The starting design is a minibinder of 64 residues in three helices, and the model finds no definite place for it on the target, a PadR family transcriptional regulator from Eubacterium. Every structure here, and every gain or loss in binding, is computed rather than measured.

Target sequence: MASKNYFLNGVAELLILSILKNQDTYIYDIKKTISELTNDILPMSQNTIYAAAYKLENEEKISEYSKLVGRKRTRIYYHIEEPGLAYLEKLTSDYQMVTTNVCKILDYLSSNREENADE

Starting design: DLRRYMRLYAEYLRVMKRQTEASEAGDDARAVRLWRQGKPILDEMLPIARAAGMEEEHYQLIQQ

The two are predicted to dock like this:
């Protein structure tokens, strides 16, 4: 069970935009998708998703619309807009650059420890 | 005005406490209704933050 979601808060916009690039959907489906694809290892709260979506909408990167589901239920769906697609490309590139270089540092330090131990 | 912003934020936190409780209980319909009740409060707070040049801080505050 995840004890802290601070890493997920840092990538919330990346994950939301990535899911919306695939299809328009609603907040609970985004939460469910992240949970299922990671086997509940990286659970993201609805509050985190709603807050990130609110920001993205105010920045015009996504839009919302109401959709009637059945007779009594209205769901709020989100759609990624062109500014959101451009931002997603930047976020994806930045994430890959950061993670790649963090791994280089960790690998170097692991090799450095091994080298010192042989001395 | 900072005083108005902080009063709105306190009101927002009270709504969000109830939304968190609904989400933890698995009551998704109630959680959605509570988000919709809180969103107008955020919409009222946002121009105050913008006028102070603190829009990004506003988003960071509500993301908790």
């Amino acid at each position: 069970m995840a004890s802290k979601n601070y890493f997920l808060n840092g990538v919330a916009e990346l994950l939301i935009l990535s899911i919306l690039k695939n299809q328009d959907t609603y907040i609970y489906d985004i939460k469910k998708t992240i949970s299922e694809l990671t086997n509940d290892i990286l659970p993201m709260s609805q509050n985190t998703i709603y807050a990130a979506a609110y920001k993205l909408e105010n920045e015009e990167k996504i839009s919302e619309y109401s959709k009637l589901v059945g007779r009594k239920r209205t769901r709020i769906y989100y759609h990624i807009e062109e500014p959101g697609l451009a931002y997603l490309e930047k976020l994806t590139s930045d994430y890959q650059m950061v993670t790649t270089n963090v791994c280089k540092i960790l690998d170097y330090l692991s090799s450095n420890r091994e080298e010192n131990a042989d001395e | 005005d900072l005083r108005r912003y902080m009063r709105l934020y306190a009101e927002y936190l009270r709504v969000m406490k109830r939304q968190t409780e609904a989400s933890e209980a698995g009551d998704d319909a109630r959680a959605v209704r509570l988000w919709r009740q809180g969103k107008p409060i955020l919409d009222e707070m946002l121009p105050i933050a913008r006028a102070a040049g603190m829009e990004e801080e506003h988003y960071q505050l509500i993301q908790q």

## Q19H, D28V and Q63Y

What happens with one replacement in each binder helix, Q19H, D28V and Q63Y? Predicted affinity falls. Neither this variant nor the starting design docks convincingly, so there are no reliable contacts to explain the difference. The starting design stays.

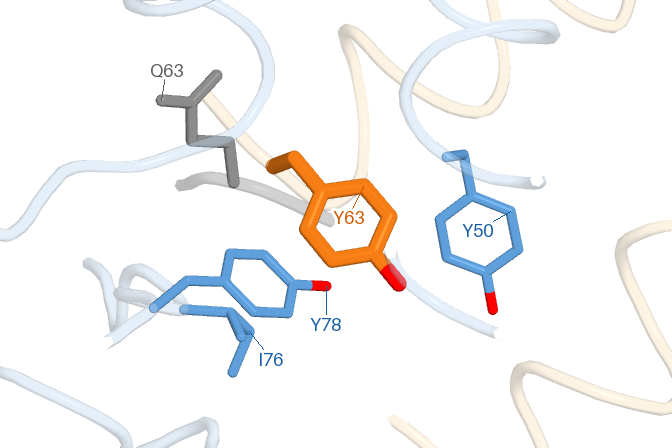
Q63Y near target Y50, I76 and Y78, with the old binder laid onto the new pose, the old side chain gray, the new one orange and target residues blue. These views use one predicted model apiece and draw its polar contacts as dashes; a bond that most other predictions lack is treated as absent in the text.

## W35H

What if W35H puts a smaller, more polar ring in the binder's second helix? The modelled interaction gets much stronger, and this becomes the best design so far. The binder now settles into a definite position, with H35 hydrogen bonding to target Y50 and E64 and resting against Y50 and I76. Histidine can both donate and accept hydrogen bonds, and it probably fits this partly polar site better than bulky tryptophan.

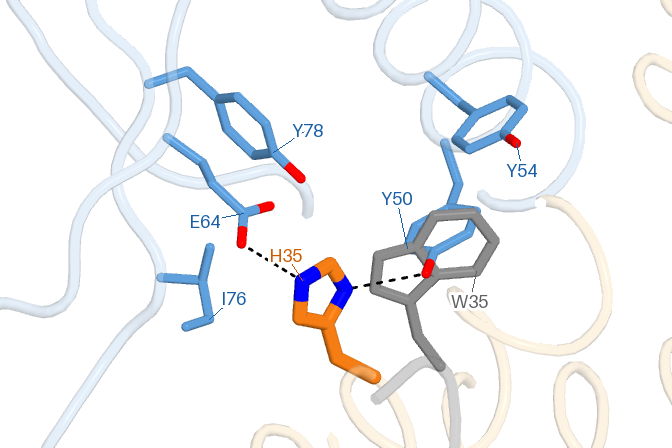
W35H with target Y50, Y54, E64, I76 and Y78.

## S23L, K39L and L46Y

How does the design take S23L, K39L and L46Y together? It is far less likely to bind, by the model, and the replacements are dropped. Before, binder S23 touches target Y28 and hydrogen bonds to Q46, binder K39 forms salt bridges with target E57 and E64, and binder L46 grazes target Y54 and N58. Afterward, the docking is uncertain again. Leucine can make neither kind of polar link, a plausible cause, though no single replacement can be blamed.

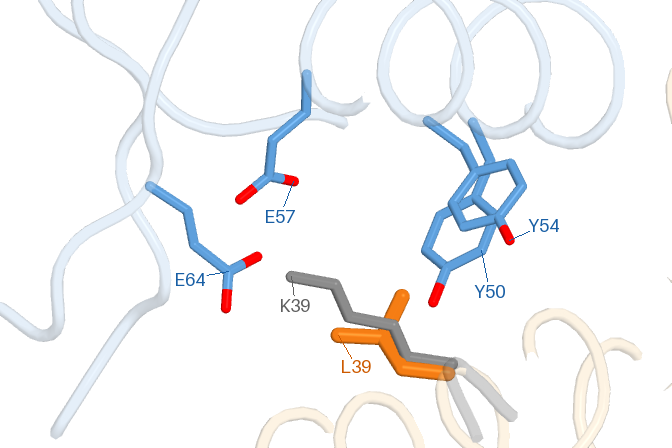
K39L with target Y50, Y54, E57 and E64.

## L42Y

What does an aromatic ring do in the second helix, through L42Y? Predicted affinity falls sharply, so leucine stays. Binder L42 lies against target Y54 and has a backbone hydrogen bond with it, while tyrosine keeps only the packing. New contacts appear elsewhere, but binder H35 loses its hold on target Y50, and binder K39 its salt bridge with target E64. The larger ring seems to push these neighbors out of place.

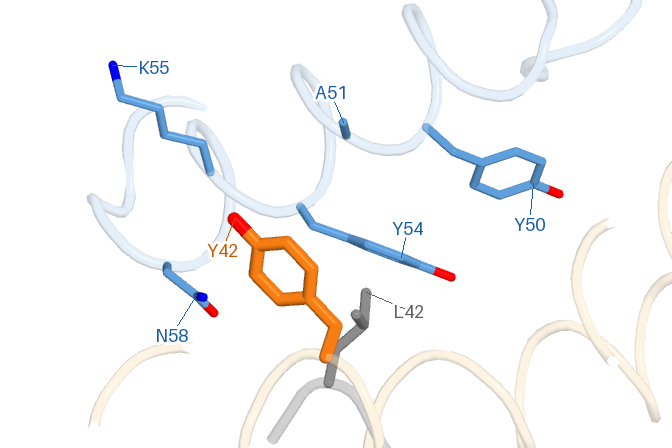
L42Y among target Y50, A51, Y54, K55 and N58.

## Y12W

And if Y12W enlarges a ring in the first helix? Predicted affinity rises, and W12 is carried forward. Both rings only brush target Y50, so the local contacts explain little. Farther off, binder D43 now rests against target Y54, which suggests a small shift in how the helices sit.

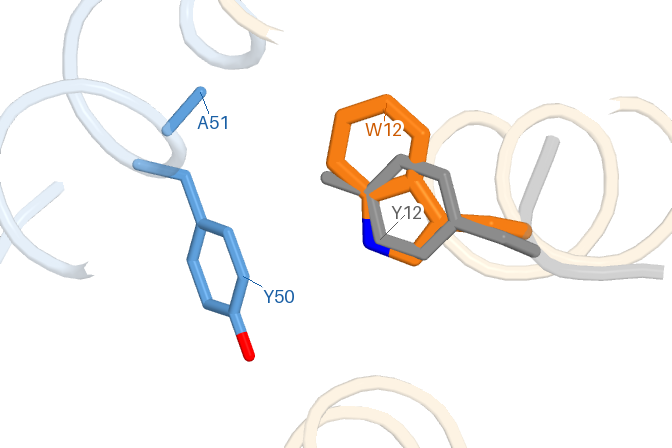
Y12W beside target Y50 and A51.

## Y59K

What comes of Y59K, which trades a ring in the third helix for a flexible, positive side chain? The modelled interaction gets weaker, and tyrosine is retained. Binder Y59 lies on target Y54 and K55 and hydrogen bonds to N58, whereas lysine finds no lasting partner. Polar contacts elsewhere also rearrange. The lost packing probably matters, and target K55 may repel the new charge.

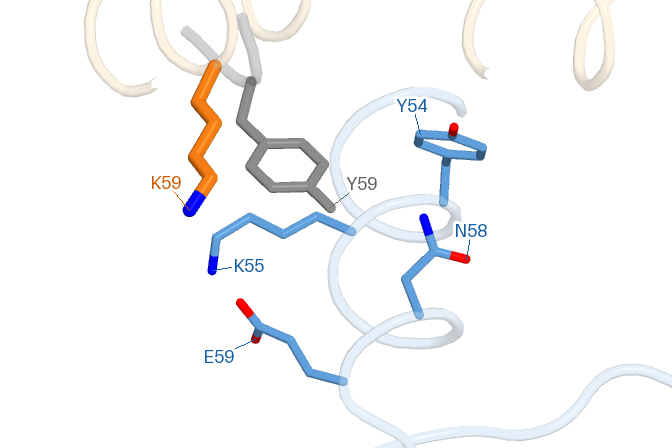
Y59K with target Y54, K55, N58 and E59.

## L46S

How does a small polar side chain fare in the second helix, with L46S? Predicted affinity holds about level, and the design keeps leucine. Binder L46 only skims target Y54 and N58. Serine adds a hydrogen bond to target Y54, while binder D28 loses its packing against target R73. The two may cancel, or the new bond may be worth little where water competes for it.

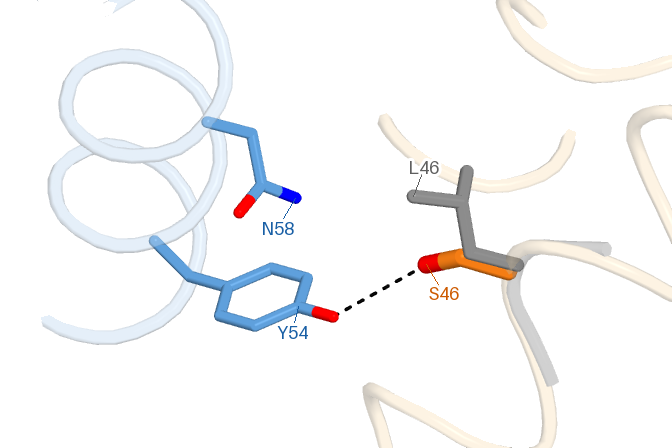
L46S beside target Y54 and N58.

## V32A, L46I and E56S

What follows from combining V32A, L46I and E56S? By the model, this variant is less likely to bind, and it is set aside. Binder V32 nestles against target T74, R75 and I76, and the shorter alanine no longer reaches R75. The other two replacements remove only faint contacts, with target Y54 and K55. Thinner packing at binder position 32 is a reasonable suspect, but it is not tested alone.

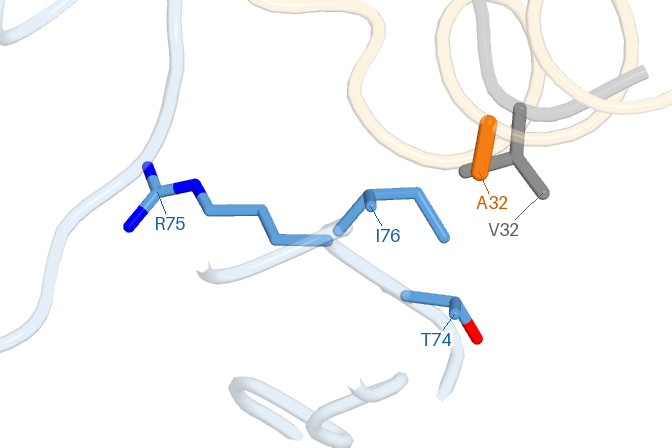
V32A with target T74, R75 and I76.

## E24K

What happens when E24K reverses a charge in the first helix? Predicted affinity falls, so glutamate remains. Either side chain can lean on target Y28, but only glutamate forms a salt bridge with target K31. Lysine puts like charges near each other, which probably outweighs a new salt bridge between binder E56 and target K55.

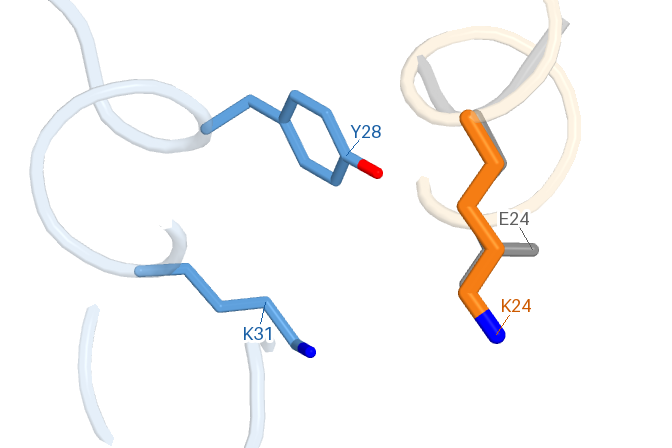
E24K beside target Y28 and K31.

## Q19H, T20E and G38A

Where do Q19H, T20E and G38A take the design? The modelled interaction gets stronger, and all three join the best design so far. At binder position 19, packing against target Y50 gives way to a hydrogen bond with target Q46. Binder E20 keeps threonine's contact with Q46 and adds a salt bridge to target K31. Binder A38 sets a methyl group against target Y50, which glycine hardly reaches, and binder H35 and K39 gain backbone hydrogen bonds with that tyrosine. Charge pairing and closer packing may both help, but the credit cannot be divided.

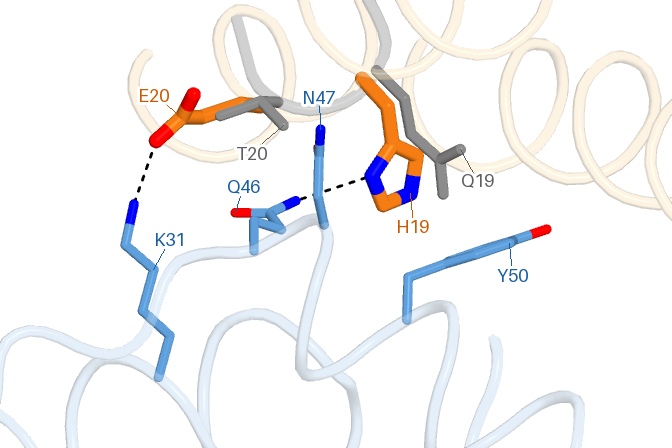
T20E and Q19H with target K31, Q46, N47 and Y50.

## H35W, P40R and Q60R

What about H35W alongside two new arginines, P40R and Q60R? Predicted affinity falls steeply, and none is kept. Binder positions 40 and 60 make no lasting target contact before or after. Binder W35 touches target Y50, Y54 and I76 and hydrogen bonds to E64 and Y78, but lacks histidine's hydrogen bonds with Y50. Binder H19 and E20 also let go of target Q46, and E20 of target K31. The large ring may gain local contacts at the expense of the wider fit, though the arginines could contribute.

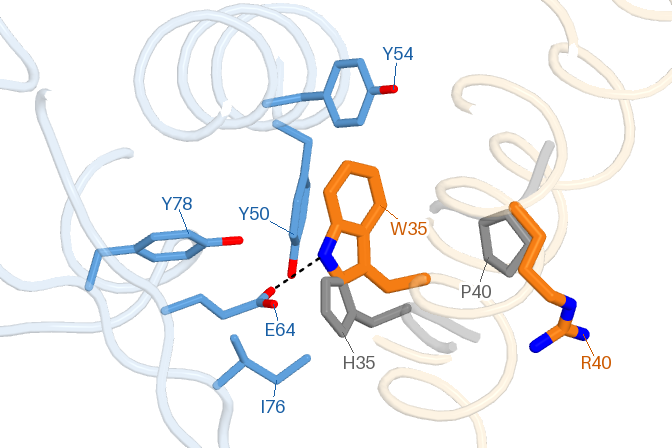
H35W and P40R with target Y50, Y54, E64, I76 and Y78.

## M16H, E20N and R36I

How do M16H, E20N and R36I play out? The model rates this variant much less likely to bind, and it is discarded. Binder H16 and N20 both hydrogen bond to target N47, but the salt bridge to target K31 goes with E20, and the hydrogen bond to target S66 goes with R36. Binder S23 and E24 also come off target Y28. Together, these losses appear to outweigh the new contacts.

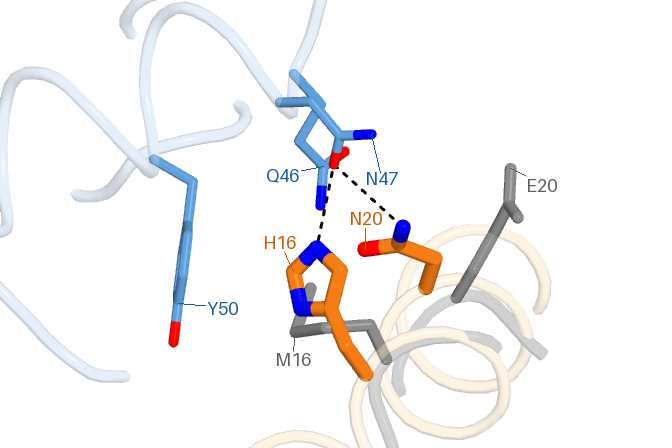
M16H and E20N near target Q46, N47 and Y50, with the old binder laid onto the new pose.

## H35W

What does H35W do by itself? The modelled interaction gets far weaker, so histidine stays. Tryptophan still rests on target Y50 and I76, but the hydrogen bonds from this position to target Y50 and E64 vanish. Binder E20 again parts from target K31 and Q46. This replacement is thus enough for a large loss without the arginines, probably because its bulk disturbs the seating of the first helix too.

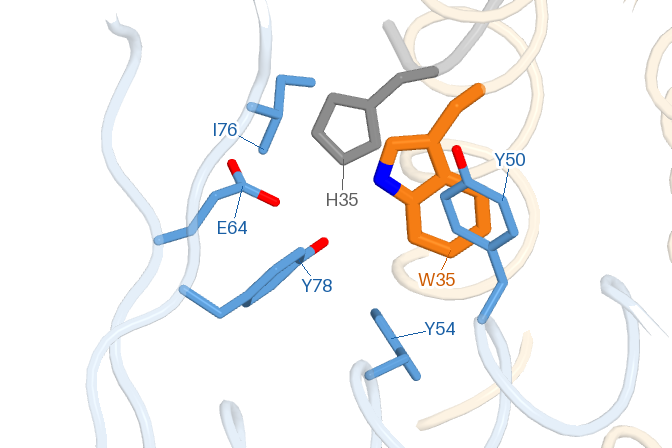
H35W with target Y50, Y54, E64, I76 and Y78.

## I62V

What is the effect of trimming a carbon from the third helix with I62V? Predicted affinity is essentially unchanged, and isoleucine remains. Both branched side chains sit against target A51, so either seems large enough for this small nonpolar contact.

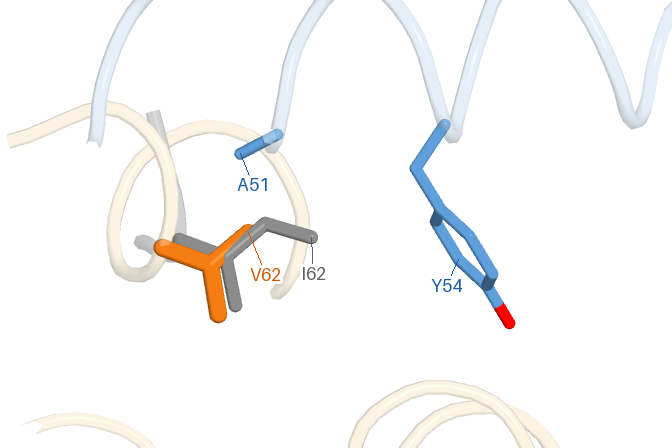
I62V beside target A51 and Y54.

## Q63Y

How does Q63Y fare alone, near the binder's end? The variant is about as likely to bind as before, by the model, and glutamine stays. Tyrosine preserves the backbone hydrogen bond with target T48 and the packing against A51 and A52. It also reaches target K55 and hydrogen bonds to target E13. The contacts do not explain why this wider reach brings no gain.

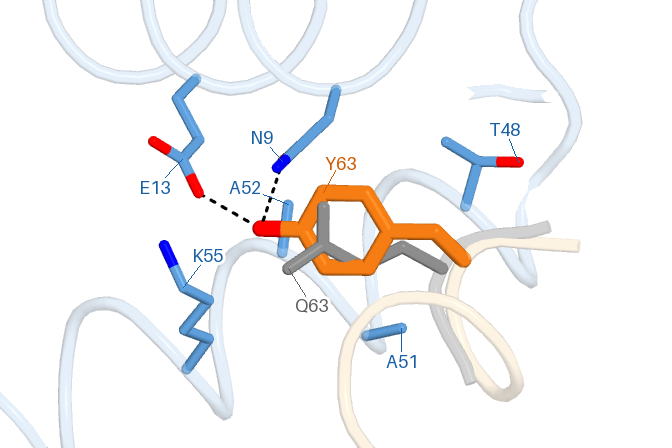
Q63Y among target N9, E13, T48, A51, A52 and K55.

## E24M

What if E24M makes a charged position in the first helix nonpolar? The modelled interaction stays about as strong, and the replacement is not adopted. Methionine lies against target Y28 just as glutamate does. Target K31 now pairs with binder E20 instead of E24, so the charge at position 24 is probably dispensable in this setting.

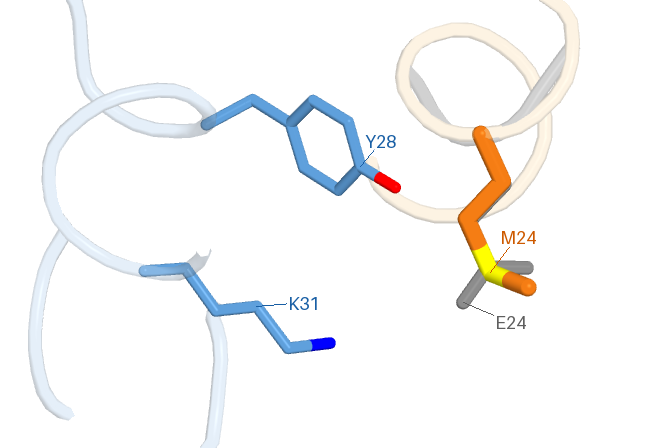
E24M beside target Y28 and K31.

## The design and its target

The best design overall carries Y12W, Q19H, T20E, W35H and G38A. It has a confidently modelled interface, and its predicted affinity is far above that of the start.

Final design: DLRRYMRLYAEWLRVMKRHEEASEAGDDARAVRLHRQAKPILDEMLPIARAAGMEEEHYQLIQQ

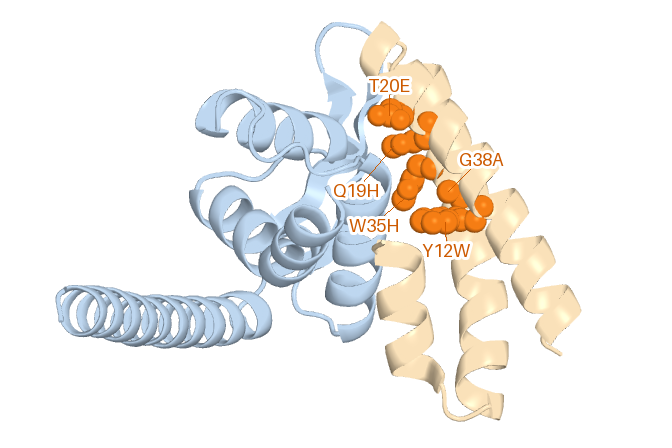
The whole final complex, with the target pale blue, the binder pale orange and side chains that differ from the start as orange spheres.

The predictions favor a binder whose second helix fits closely over target Y50 and Y54. The clearest preference is histidine at binder position 35, linking target Y50 and E64. Around it, the favored design has alanine at 38, leucine at 42, and lysine at 39 to meet target E57 and E64. Farther along, binder V32 covers target T74 to I76, binder D28 pairs with target R73 and R75, and binder R36 bonds to target S66. Of these neighbors, only position 42 is tested alone.

On the flanks, the predictions favor an acidic side chain within reach of target K31, polar partners for target Q46 at binder positions 19 and 23, tryptophan at 12, and tyrosine at 59 against target Y54 and K55. Binder positions 46, 62 and 63 allow some variation, as does 24 with E20 present. The things to avoid are larger rings at binder positions 35 and 42, lysine facing target K31 or K55, and extra contacts that come at the cost of the hydrogen bonds and salt bridges around target Y50 and E64.